Q: The target is a DUF4351 domain-containing protein from Ectothiorhodospira, possibly just one domain of it: MLAERIKKWPERWRQEGLEQGLEQGTRRMLARLIVKKYGAIPTWAQTRLDQAGLEQLETWADAILEAETLEALVSEAPRH
The starting binder is a 68-residue minibinder: DDDDDRAERFRRAKRFIREVARDVDDPEDRLFLAMILIRSVRNLLRRAGDDDDELSREFTEELADLLA

Structure prediction before any mutation:
Amino acid sequence: MLAERIKKWPERWRQEGLEQGLEQGTRRMLARLIVKKYGAIPTWAQTRLDQAGLEQLETWADAILEAETLEALVSEAPRH
Amino acid sequence: DDDDDRAERFRRAKRFIREVARDVDDPEDRLFLAMILIRSVRNLLRRAGDDDDELSREFTEELADLLA
């Protein structure tokens, strides 16, 4: 059932080399959210998104619901 | 008042979650979406304080719909 599949997601990710897929999947999905919320991604933001590591992507994920502009979102500093 | 501003931001956030969830069908993509939104919702609720149980329930329901 669907609830049983959700409970197994963390184990499946560890078994499938999660760190590499997590960064790529997070980047892809965050880009879709940015387009949905702010419109197109300008070149300066696409460059930042392409260069961001997982910690930076997670920092932006923390802020996506509250940041009212793309500039505010990308200004969130990574931890390190 | 600050409470009205906060309520408006939360309503916009819930609407955004619903709209994005409608547009993402691939199961793996929905998983990444849920992961991102869980982080953002936790951050939003942390700033609102632990006393706001109704808002926590509302966002939990939106995320559950995403994973259904």
Where do they meet?

A: On the target's helices, where a hydrophobic patch of Leu22, Met29, Leu30, Leu33 and Leu65 lies between basic residues (Arg28, Arg32, Lys36, Lys37) and acidic ones (Glu58, Asp62, Glu66). The binder presents its first two helices. All structures and binding effects here are computed, not measured. Each round mutates the parent, meaning the best design so far.

Q: Should F16Y bind worse than the parent?

A: Yes, it is predicted to be worse. In helix 1, Phe16 lies against target Leu33, Lys36, Lys37 and Leu65. Tyrosine keeps these contacts and hydrogen-bonds to the Leu33 backbone, but binder Ser40 loses its bond to the Leu65 backbone. Accommodating the hydroxyl may disturb the nearby fit.

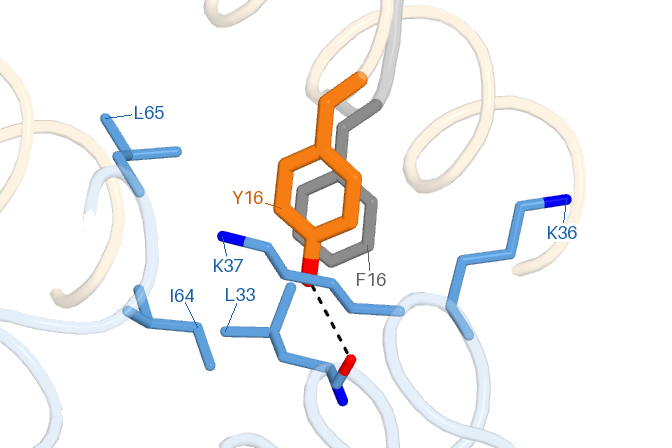
F16Y beside target Leu33, Lys36, Lys37 and Leu65, with the old side chain gray, the new one orange and the target's residues blue. Each close-up shows one of several predicted models, with close polar atoms joined by dashes; the text follows the consensus of the predictions, so the two can differ.

Q: Does F32L favour or disfavour binding?

A: It is predicted to disfavour it. Phe32, in helix 2, covers target Leu22, Gly25 and Met29. The smaller leucine misses Leu22, and binder Ile36 loses target Leu30 and Leu33, suggesting looser packing in this setting.

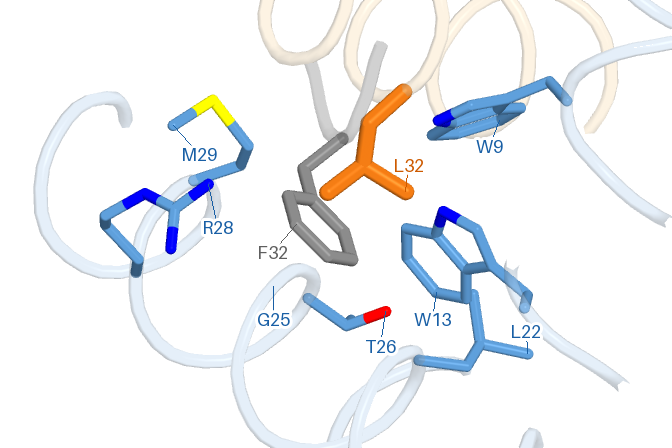
F32L with target Leu22, Gly25 and Met29.

Q: Is A68L better, worse or a tie?

A: Worse, by prediction. Neither residue at the binder's C-terminus makes lasting contact with the target. Binder Ile36 loses target Leu30 and Leu33 while polar contacts rearrange, but why such a remote change matters is unclear.

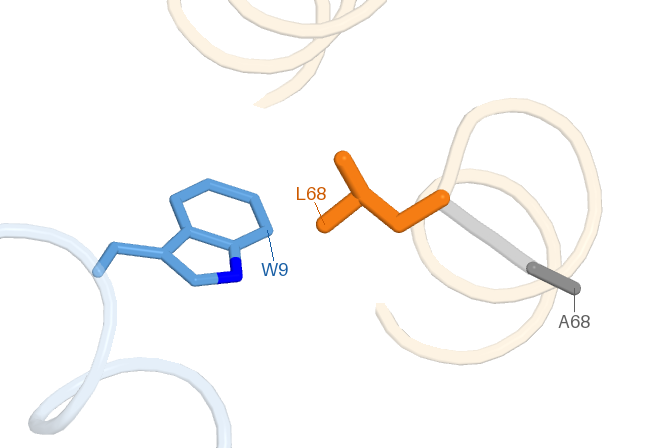
A68L and target Trp9, with the old binder laid onto the new pose.

Q: Is E19D+F32L+M35R+A68Q a better binder than the parent?

A: No, they are predicted to be on par, so the parent stays. Asp19 sits closer against target Lys36, Leu32 trades target Leu22 for Trp13, and Arg35 gives up Trp13 but forms a salt bridge with target Glu58. Gln68 stays clear. The gains may offset the lost packing.

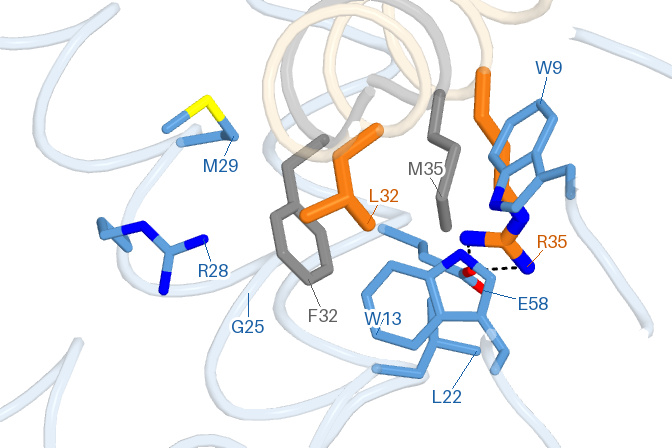
F32L and M35R with target Trp13, Leu22, Met29 and Glu58.

Q: Should L31M+F32L+V41T+L44P bind worse?

A: Yes, the prediction is worse, and the binder shifts. Met31 keeps target Trp9 and Trp13, but Leu32 loses Leu22 and Met29, Thr41 no longer grazes Leu65, and Pro44 leaves Glu66. Proline could disrupt the end of helix 2, though no mutation is isolated.

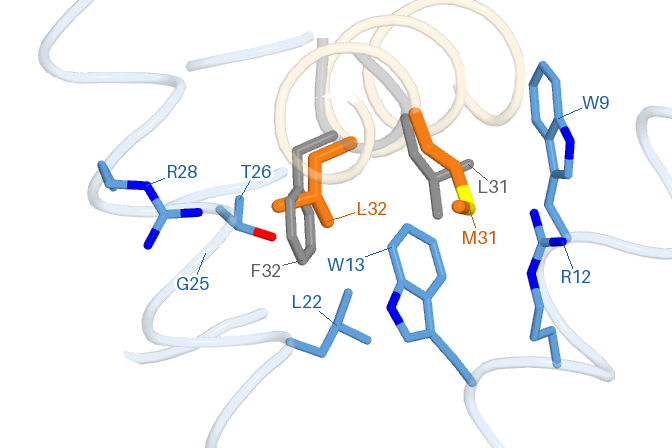
F32L and L31M with target Trp9, Trp13, Leu22 and Gly25.

Q: Does I17W help or hinder binding?

A: It is expected to hinder it severely. Ile17, in helix 1, rests against target Leu65, and with tryptophan no reliable complex emerges. The large ring probably does not fit.

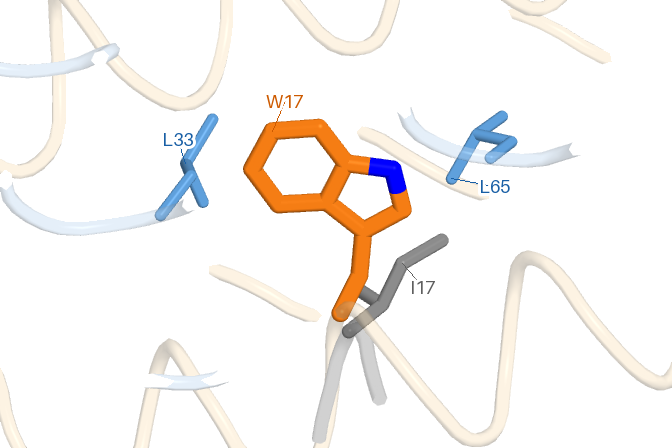
I17W near target Leu33 and Leu65.

Q: How would you tag F32D+R39F: better, worse or tie?

A: Far worse in the prediction, with no dependable placement. Aspartate puts a charge where Phe32 covers target Leu22 and Met29, and phenylalanine cannot reproduce Arg39's salt bridge to target Asp62. Either could be costly.

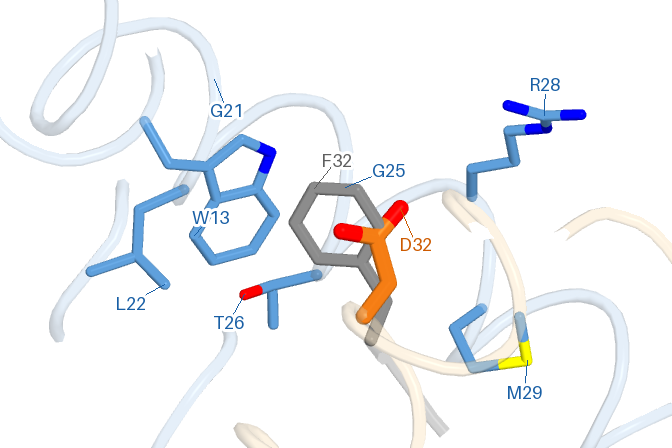
F32D with target Leu22, Gly25 and Met29.

Q: Does A13Y+L31G+I36K+L44G improve on the parent?

A: No, it is a poorer predicted binder, and it sits differently. Tyr13 hydrogen-bonds to target Glu66, while Lys36 bonds to target Thr26 and pairs with Glu58. However, that lysine loses Ile36's contacts with target Leu30, Leu33 and Ala61, and the glycines give up Trp9, Trp13 and Glu66. The polar gains apparently do not repay the lost packing.

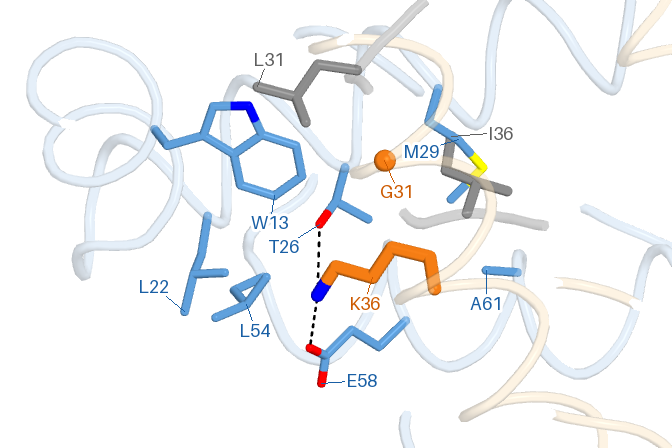
I36K and L31G with target Trp13, Thr26, Met29 and Glu58.

Q: Would R9K+A13I+L31P+L33S weaken binding?

A: Yes, greatly, according to the prediction, which finds no trustworthy pose. In the parent, Arg9 skims target Glu66, Ala13 meets Leu65, Leu31 meets Trp9 and Trp13, and binder Leu33 meets target Met29 and Leu33. Proline within helix 2 is a plausible cause, but only one of several.

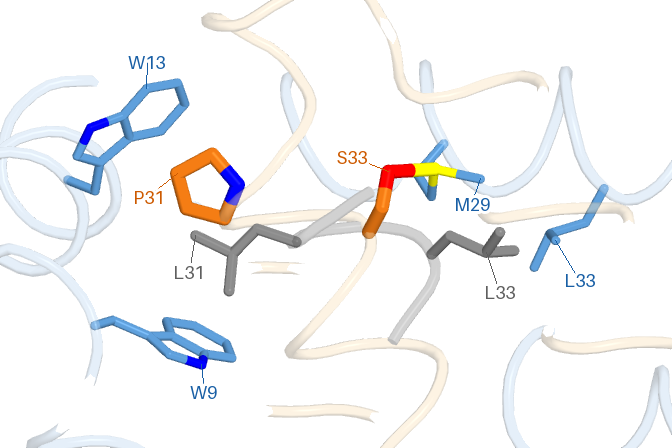
L31P and L33S with target Trp9, Trp13, Met29 and Leu33.

Q: Is A13G+L37I+L44A+L67T favourable or unfavourable?

A: Unfavourable, as computed. Ile37 makes fuller contact with target Leu65, but Gly13 only brushes it and binder Ile17 loses it. Ala44 hardly reaches target Glu66, and position 67 remains off the interface. Thinner cover around Leu65 may be responsible.

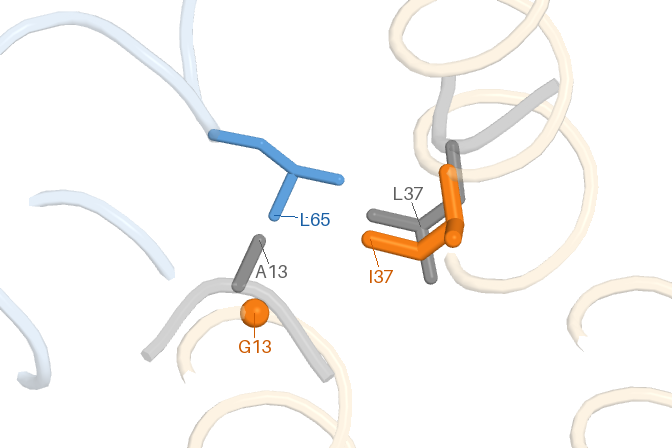
L37I and A13G around target Leu65.

Q: Better, worse or tie for S40A?

A: Better, by prediction, so it becomes the parent. Ser40, in helix 2, hydrogen-bonds to the backbone of target Ala61, Asp62 and Leu65. Alanine gives those bonds up but still contacts Leu65, and binder Arg39 gains a bond to the Glu58 backbone. Alanine favours helices and needs no polar partner, which may suit this snug spot.

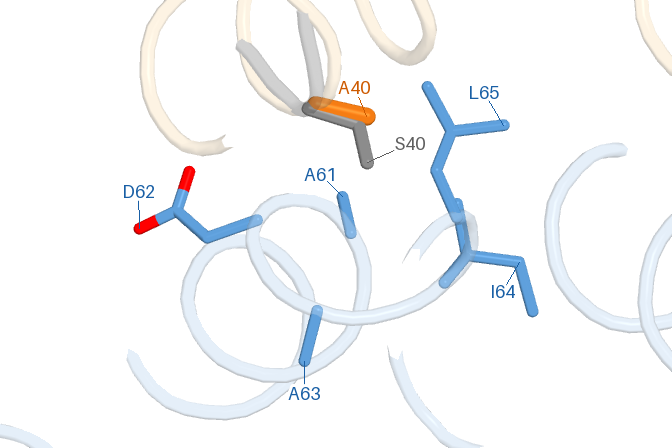
S40A with target Ala61, Asp62 and Leu65.

Q: Is F16L+L44E the better binder?

A: No, it is predicted to be much poorer, and the binder moves. Leu16 keeps target Leu33, Lys36 and Lys37 but misses Leu65, as now does binder Ile17. Glu44 replaces a contact with target Glu66 by a negative charge beside it, which probably repels.

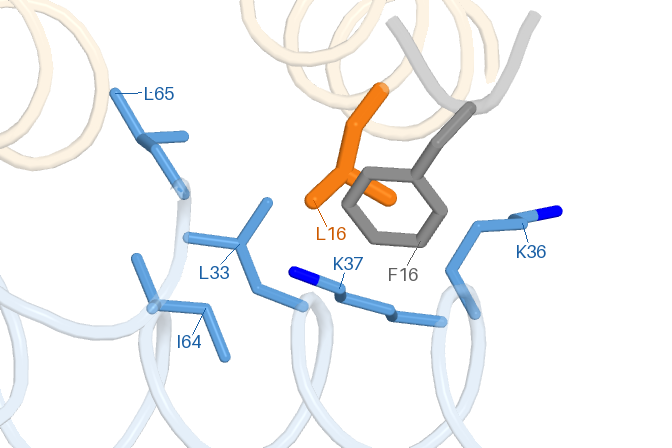
F16L with target Leu33, Lys36, Lys37 and Leu65.

Q: Should F32L+L33A bind worse than the parent?

A: No, it should bind better by prediction, and both mutations carry forward. Leu32 swaps target Leu22 for Trp13, keeping Gly25 and Met29. Ala33 retains Met29 but releases target Leu33, which binder Leu37 picks up. F32L alone does worse in the starting design, so its value seems to depend on context, perhaps the room left by Ala33 or the presence of Ala40.

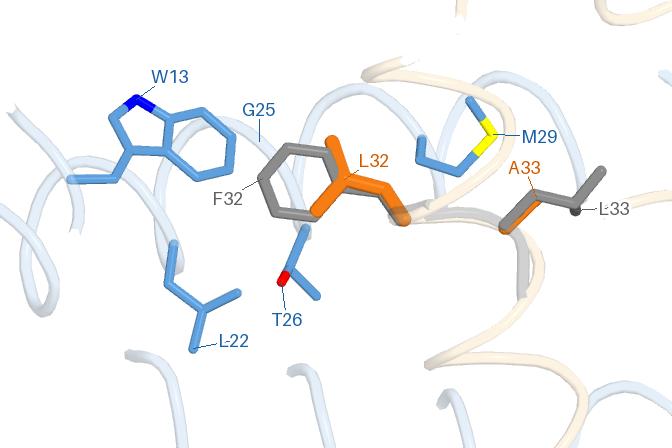
F32L and L33A with target Trp13, Leu22, Gly25 and Met29, the old binder laid onto the new pose.

Q: Does E8R+E19D+R47D+S56I favour or disfavour binding?

A: It is predicted to favour it, and all four join the parent. Asp47, in the loop after helix 2, loses Arg47's salt bridge to target Glu66, but binder Arg46 takes over and Asn43 adds a hydrogen bond there. Binder Leu44 also reaches target Leu65. Position 19 still just grazes target Lys36, and 8 and 56 stay clear. The rearrangement may explain the gain, but no single mutation can be credited.

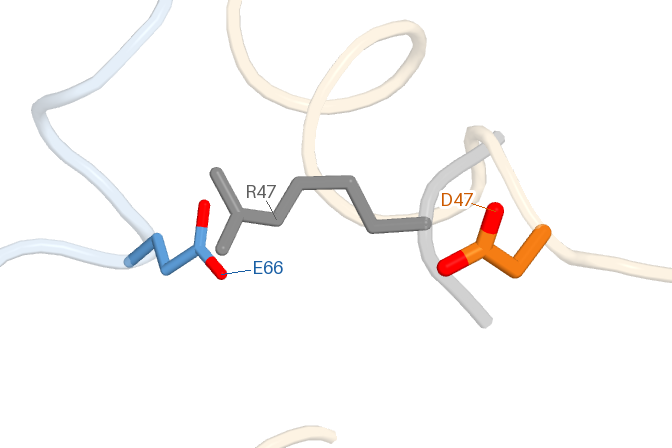
R47D beside target Glu66.

Q: Which tag fits F16H+D23Q+R42E+L44A: better, worse or tie?

A: Worse, by a wide predicted margin, and its placement is unresolved. The set makes the ring at 16 polar, removes Asp23's salt bridge to target Lys36, puts an acid near target Asp62, and shortens the leucine covering target Leu65 and Glu66. Any of these could contribute.

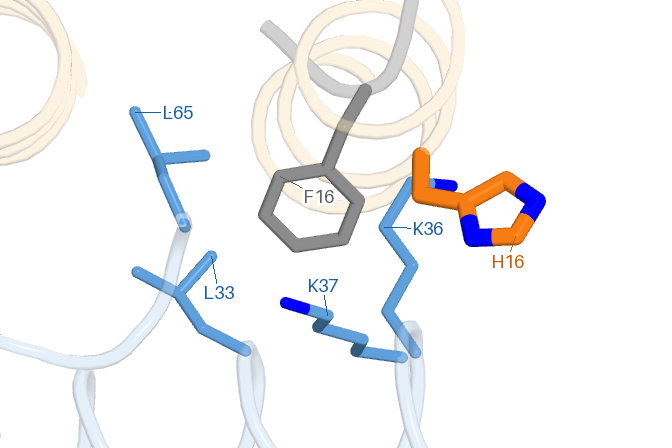
F16H with target Leu33, Lys36, Lys37 and Leu65, the variant laid onto the earlier design's pose.

Q: Is D26E+L63A a better binder than the parent?

A: No, it is computed to be far poorer. Neither position, in a loop and helix 3 respectively, holds a contact with the target. Binder Arg9 gains a salt bridge to target Glu66, but Leu37 and Leu44 lose target Leu65, and Asn43 loses its Glu66 bond. Leu63 may support the binder's fold, although the contacts cannot establish that.

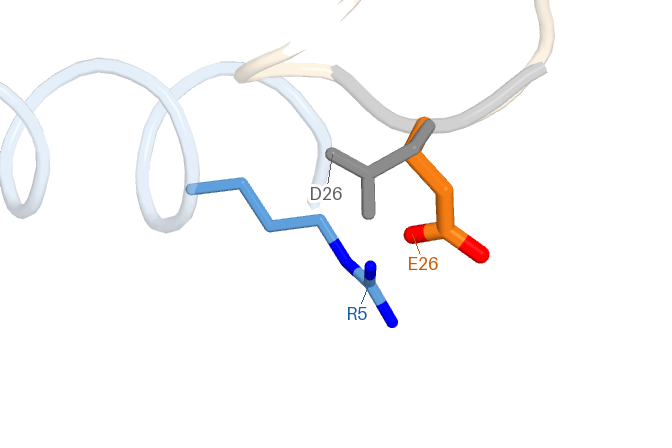
D26E and target Arg5, with the old binder laid onto the new pose.

Q: Should A40T bind worse?

A: Yes, far worse in the prediction, with no credible docking. Ala40 sits against target Leu65. Serine is accommodated here and alanine does better, so threonine's branched side chain probably needs more room than is available.

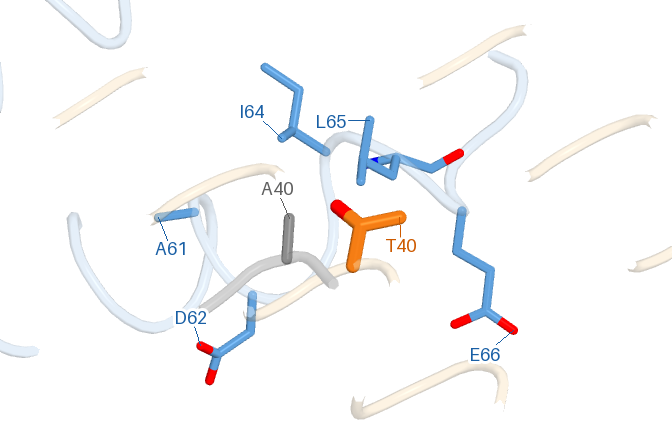
A40T with target Ala61, Asp62 and Leu65, the variant laid onto the earlier design's pose.

Q: Does V20I+L44R help or hinder binding?

A: It is expected to hinder it. Ile20 keeps valine's contacts with target Leu33 and Lys36. Arg44 leaves target Leu65 and Glu66 for Asp62, Ala63 and a salt bridge with Glu76. Binder Met35 loses target Leu22, and Ile36 loses target Leu30 and Leu33, so the new charge pairing may come at the expense of central packing.

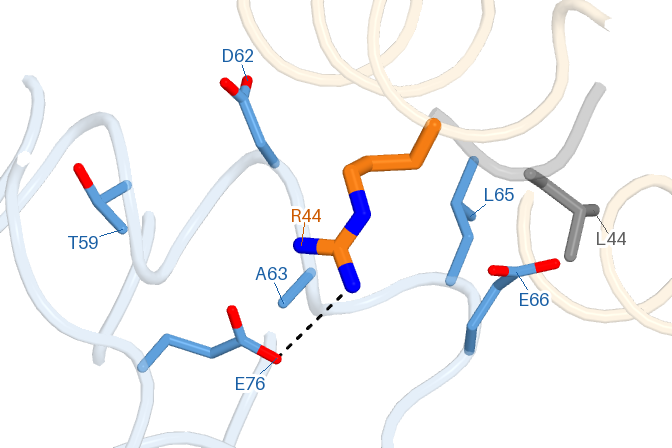
L44R with target Asp62, Ala63, Leu65, Glu66 and Glu76.

Q: Is L32H+A33E+I36F+L37M better, worse or a tie?

A: Far worse, as modelled, with no convincing complex. All four positions face the hydrophobic patch around target Met29, Leu33 and Leu65. Histidine and glutamate add polarity, phenylalanine adds bulk and methionine adds flexibility, and their effects cannot be separated.

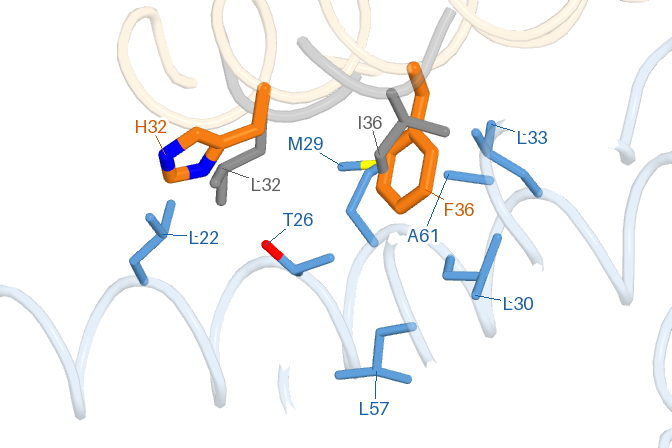
I36F and L32H with target Thr26, Met29, Leu30 and Leu33, the variant laid onto the earlier design's pose.

Q: Which design is best overall?

A: The one carrying E8R+E19D+F32L+L33A+S40A+R47D+S56I, which has a confidently modelled interface and is predicted to bind far better than the start: DDDDDRARRFRRAKRFIRDVARDVDDPEDRLLAAMILIRAVRNLLRDAGDDDDELIREFTEELADLLA

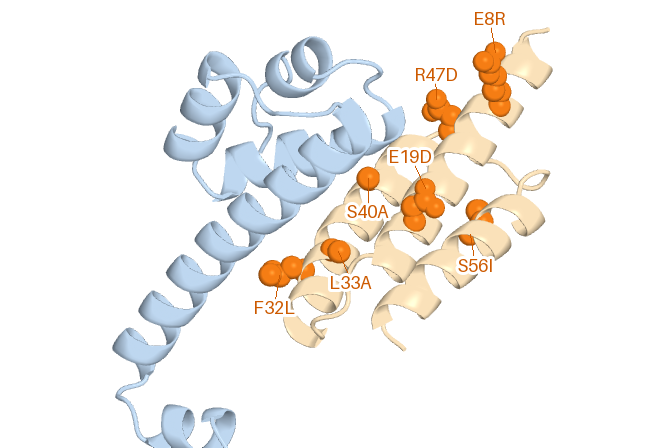
The final complex, with the target pale blue, the binder pale orange and side chains that differ from the start as orange spheres.

Q: What does this target want from a binder?

A: The predictions favour a closely fitted hydrophobic centre. Binder Ile36 spans target Thr26, Met29, Leu30, Leu33 and Ala61, while Phe16 and Val20 cover target Leu33 and Lys36. Binder Ala13, Phe16, Leu37, Ala40 and Leu44 surround target Leu65, with alanine the best residue tried at 40. Leu32 and Ala33 work as a pair over target Met29, and Met35 covers target Leu22.

At the rim, the favoured design has complementary charges: binder Asp23 and Asp29 meet target Lys36 and Arg32, and binder Arg39 and Arg46 meet target Asp62 and Glu66, helped by hydrogen bonds from Asn43.

The predictions argue against tyrosine at 16, tryptophan at 17 and threonine at 40. Less certainly, since these come in combinations, they discourage charges in the hydrophobic centre, proline or glycine in helix 2, and replacing Leu44. Extra polar bonds do not reliably repay lost packing, and even positions away from the interface can matter.